The target is a D-glycero-D-manno-heptose 1,7-bisphosphate phosphatase from Micromonosporaceae, possibly a single domain of the full protein. The site considered here spans a helix, the strand beside it and the surrounding loops, and it is engaged by a 94-residue minibinder.

Target sequence: MTLVPAVFFDLGGTLLALDGDEIARDERGRVTVLPGVRERLAVLAGSPVFVVTNQAGVAEGTLTERQLQADLAQLSQATGGAVTDWAACTHRRDAGCVCRKPRTGLVEGLARTHGIDLTRSTMVGDSPADQQMAVAAGMARFVWAADYFG

Starting binder: QRAREATPEQRESLRRDLRREFGLSDETFDRLEEALRSSRSPFPKAALLFLSAGIELDGESMVRLLDILEANGYKAVYRYPDGSIGSSPPTPAQ

Every structure and outcome below is computed, and nothing has been measured. All mutations are in the binder, and each step is compared with the current lead, initially the starting design.

The first step, L66I, leaves predicted binding essentially unchanged. In binder helix 4, isoleucine keeps leucine's contacts with target R66 and Q69 and adds A70. The similarly sized side chains seem interchangeable in this setting, and the starting design remains the lead.

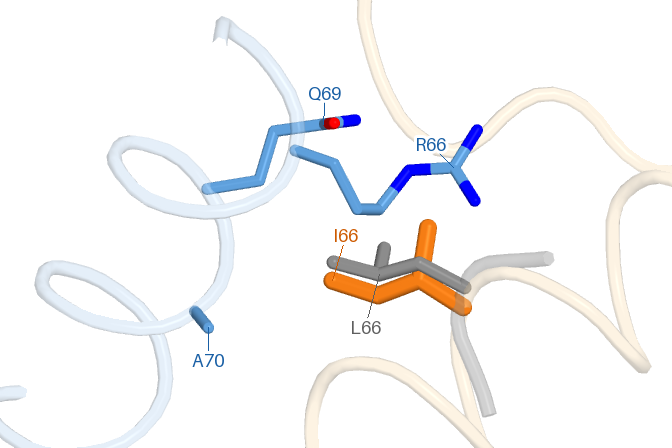
L66I beside target R66, Q69 and A70, with the old side chain in gray, the new one in orange and target residues in blue. Here and below, any dashes link polar atoms that lie close in one sampled model; the text follows the consensus of the predictions, so the two can differ.

V77I is predicted to be tolerated, with no clear gain. This loop valine rests against target Q69, and the longer isoleucine also reaches target E65 and W86, while the backbone of binder A76 gains a hydrogen bond to Q69. Despite the broader contact, the mutation is not retained.

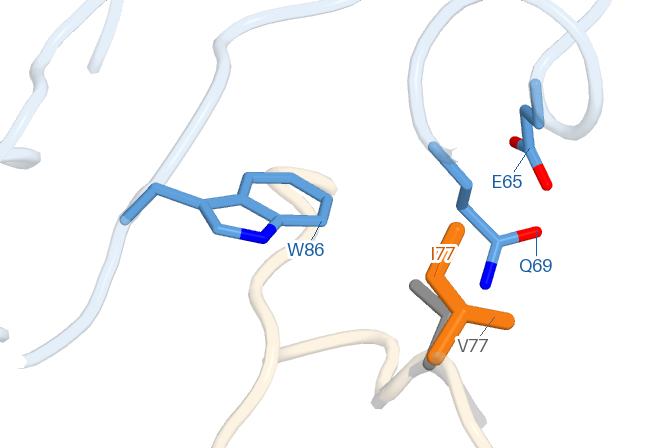
V77I with target E65, Q69 and W86.

The combination of A6P, P44L and V77I outperforms the starting design in silico and becomes the current lead. Position 6 has no stable target contact before or after. In helix 3, proline 44 only grazes target S76, whereas leucine lies against the hydrophobic target residues L72 and W86. I77 meets target E65 and Q69, and the A76 hydrogen bond reappears. Since V77I alone was neutral, hydrophobic burial at 44 is a plausible explanation, although the step does not isolate it.

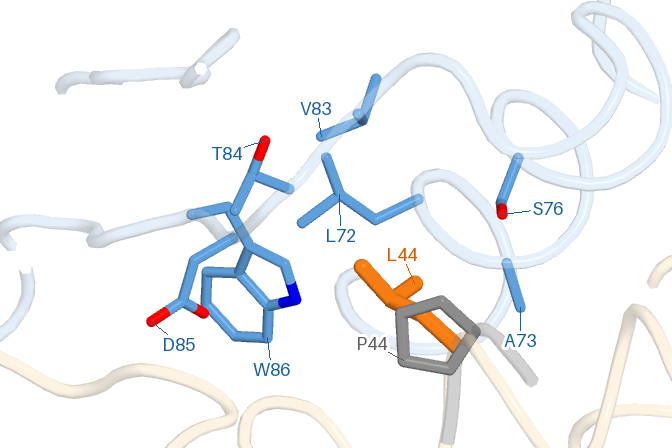
P44L among target L72, A73, S76 and W86.

Together, R40M, I55N and S88V underperform the current lead in silico. Methionine gives up the contact of binder R40 with target H114, and valine touches target D85 but lacks the hydroxyl with which serine hydrogen-bonds to it. Position 55 stays marginal to target Q77. Helix 3 also loses contacts with target W86, Q77 and G81, so no single cause stands out.

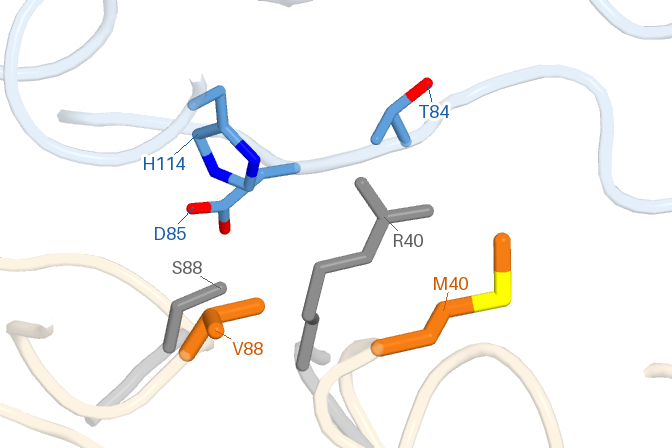
S88V and R40M near target T84, D85 and H114.

G86N is predicted to weaken binding. The glycine, in binder strand 2, scarcely contacts target W86 and A87. Asparagine presses against A87, but binder S87 loses its hydrogen bond to W86 and binder I77 leaves target E65. A side chain here may keep the strand from settling closely.

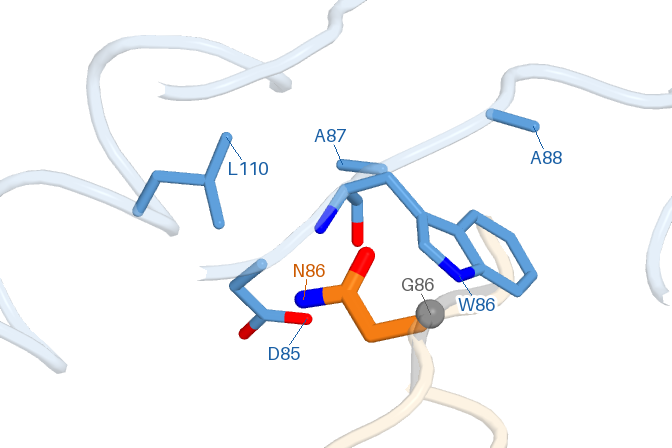
G86N alongside target W86 and A87.

The calculation disfavors S84H, G86L and S88P in combination. Histidine trades serine's contact with target C99 for a hydrogen bond to target T90, leucine only brushes target H91, and proline loses the bond to target D85. The binder shifts, and its I85 no longer forms a backbone hydrogen bond with target A88. Disrupted strand pairing probably outweighs the new polar contact.

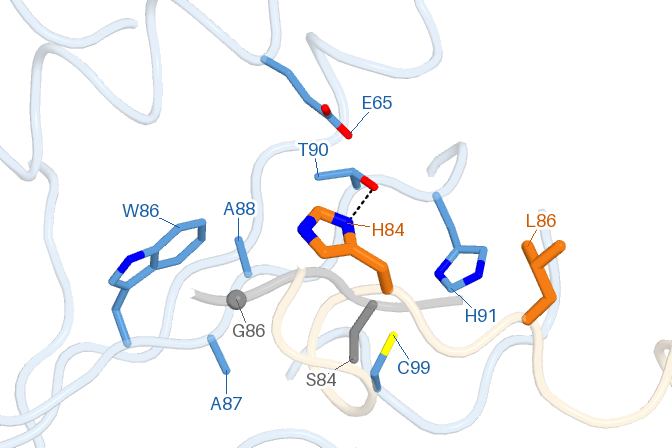
S84H and G86L near target A88, T90, H91 and C99.

A93G makes no appreciable difference to predicted affinity. Neither residue holds a steady contact from this position in the C-terminal tail, which suggests the methyl group is dispensable. The lead is unchanged.

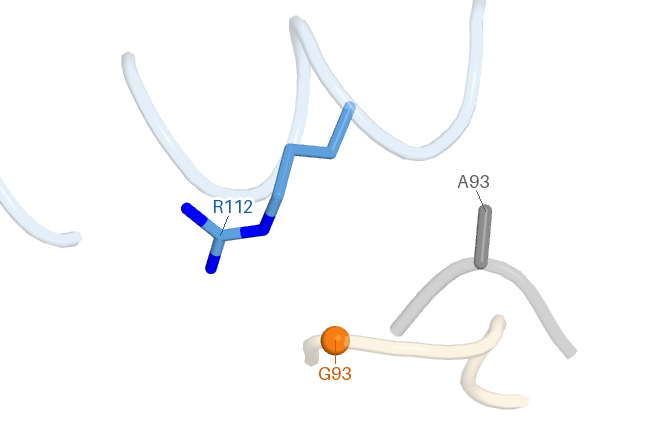
A93G near target R112, with the old binder superposed on the new pose.

Introducing A47G, L57H and M62F is expected to reduce affinity. Glycine preserves the backbone hydrogen bond from position 47 to target Q77, and histidine, like leucine 57 before it, also bonds to Q77. Phenylalanine keeps methionine's contacts with target A70, A73 and Q74 but loses Q77. A rigid ring may follow this helical surface less well, though glycine could also destabilize binder helix 3.

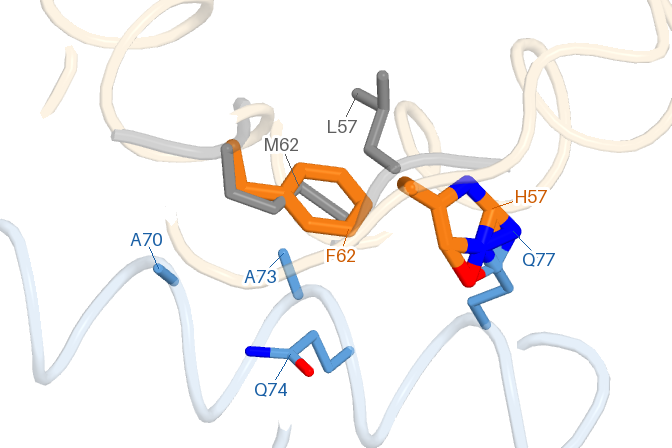
M62F and L57H against target A70, A73, Q74 and Q77.

S87L is predicted to be severely damaging. Serine hydrogen-bonds to target D85 and W86, whereas leucine only leans against W86, and binder R40 also loses target H114. The position appears to need a small polar group, which hydrophobic contact cannot replace.

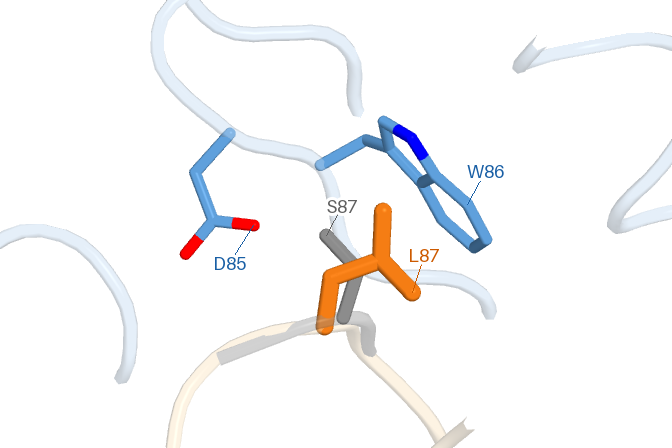
S87L beside target D85 and W86.

With L66A, R79L and S88L, the design greatly underperforms in silico. Alanine still touches target R66 but falls short of Q69. Leucine 79, in strand 1, abolishes the salt bridge to target E65, and leucine 88 exchanges a hydrogen bond for nonpolar contact with target D85 and H114. Binder S87 also loses its bond to target W86. Depriving these acidic target residues of polar partners is probably costly, but the individual effects cannot be separated.

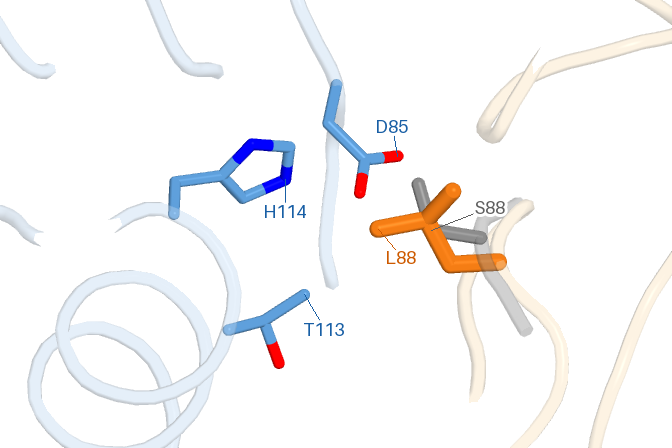
S88L near target D85, T113 and H114.

For R40F, the calculation shows no real preference. The ring maintains arginine's contact with target H114 and extends to target T113, implying that this loop position does not need a positive charge. The lead keeps its arginine.

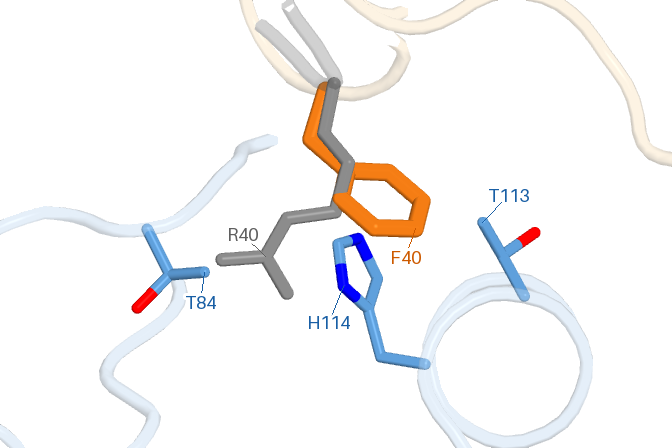
R40F next to target T113 and H114.

D58F is expected to reduce affinity sharply. The loop aspartate forms salt bridges with target R28 and R30. Phenylalanine touches both and reaches target Q74, but cannot balance their charge, and binder G59 and E60 lose their backbone hydrogen bonds to R28. A new salt bridge from binder E56 to R30 does not make up the loss, suggesting that the aspartate anchors this whole segment.

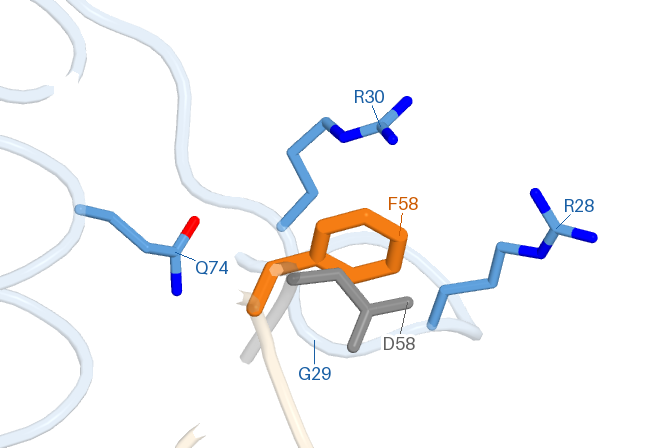
D58F facing target R28, R30 and Q74.

G86F is disfavored by the calculation. Where glycine made almost no contact, the ring reaches target A87, G109 and L110. As with asparagine, however, binder S87 loses its hydrogen bond to target W86, and here both binder I77 and I85 leave target E65. Polar and aromatic replacements thus share a pattern that points to limited room.

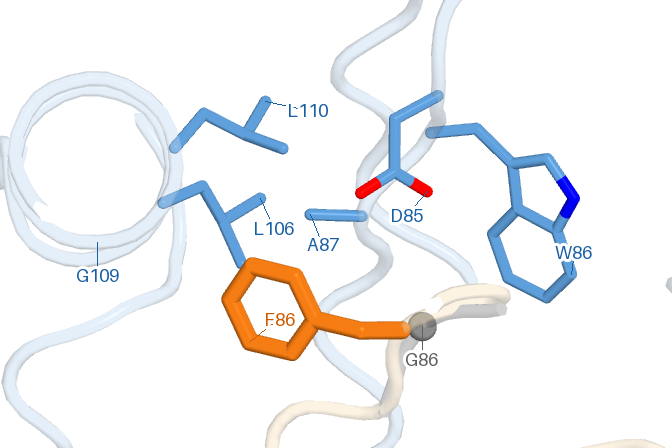
G86F among target A87, G109 and L110.

The step combining L44Y, L48A and D82N is predicted to weaken binding. Tyrosine retains target L72 and W86 and adds A73 and S76, while alanine keeps target G80 but loses G81. Position 82 touches target V98 as either residue. Binder A47 loses its hydrogen bond to target Q77, perhaps because the redistributed bulk reseats helix 3.

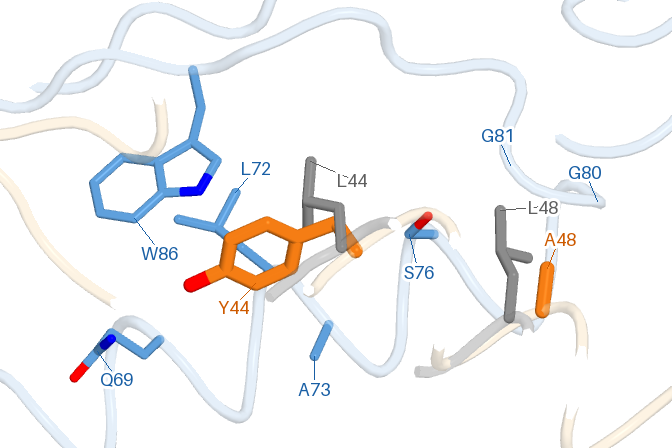
L44Y and L48A near target L72, S76, G80, G81 and W86.

S87F falls far below the current lead in silico. Phenylalanine contacts target Q69, L72 and W86 but forfeits serine's hydrogen bonds, and binder L44 loses W86. As with leucine, a polar interaction gives way to bulk, which here may also crowd a neighboring hydrophobic contact.

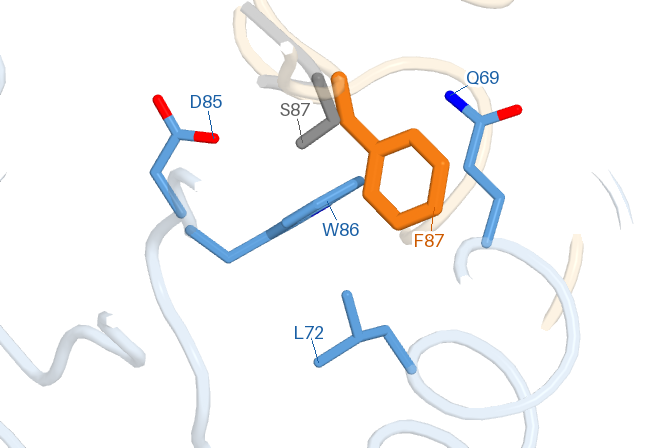
S87F with target Q69, L72, D85 and W86.

L44R, M62Y and L66I are jointly predicted to be damaging. Arginine abandons target L72 and W86 for hydrogen bonds to the backbone of target G81 and V83. Tyrosine gains hydrogen bonds to target A73 and Q77, and isoleucine keeps leucine's partners, target R66 and Q69. The added polar bonds may not repay the lost hydrophobic burial, although a ring at 62 could also contribute.

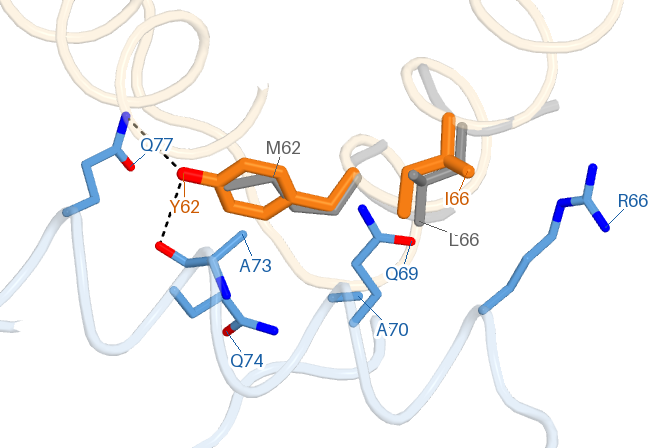
M62Y and L66I along target R66, Q69, A73 and Q77.

L66I, now made alone in the current lead, is predicted to strengthen binding and is retained. Position 66 still touches target R66 and Q69, while binder I77 gains contact with R66. The two isoleucines may fit better together, which would account for the neutral result in the starting design, but so small a change in contacts explains the gain only tentatively.

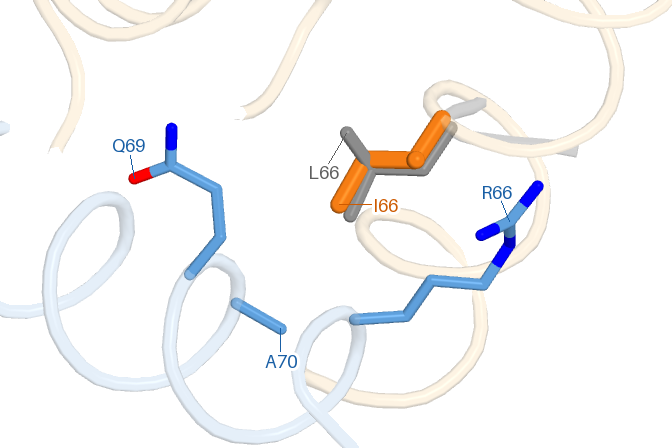
L66I beside target R66, Q69 and A70.

The best design overall therefore carries A6P, P44L, L66I and V77I. It far outperforms the starting design in silico, and its interface is predicted with confidence.

Final binder: QRAREPTPEQRESLRRDLRREFGLSDETFDRLEEALRSSRSPFLKAALLFLSAGIELDGESMVRLIDILEANGYKAIYRYPDGSIGSSPPTPAQ

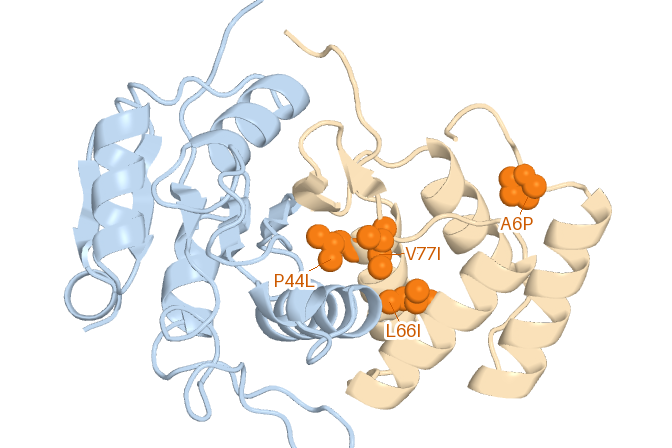
The final complex, with the target in pale blue, the binder in pale orange and side chains that differ from the start as orange spheres.

For this target, the predictions favor an aliphatic center bordered by specific polar contacts. Binder L44 covers target A73 and W86, M62 follows the helix from target A70 to Q77, and isoleucines at 66 and 77 meet target R66 and Q69. Around them, the clearest preference in charge is for an aspartate at 58 facing target R28 and R30. The best design also keeps binder E60 paired with target R28, binder D67 and E70 with target R66, and binder R79 with target E65.

Along the target strand, the calculations favor backbone pairing of binder I85 with target A88, glycine at 86 and serine at 87, which in the final model bonds to target Q69 and rests against W86. Serine at 88 supplies a hydrogen bond to target D85, though it was only ever replaced alongside other mutations. Positions 40 and 93 allow some latitude. The changes to avoid are added bulk at 86 and large hydrophobic residues at 58 or 87, where even a broader contact surface comes with weaker predicted binding.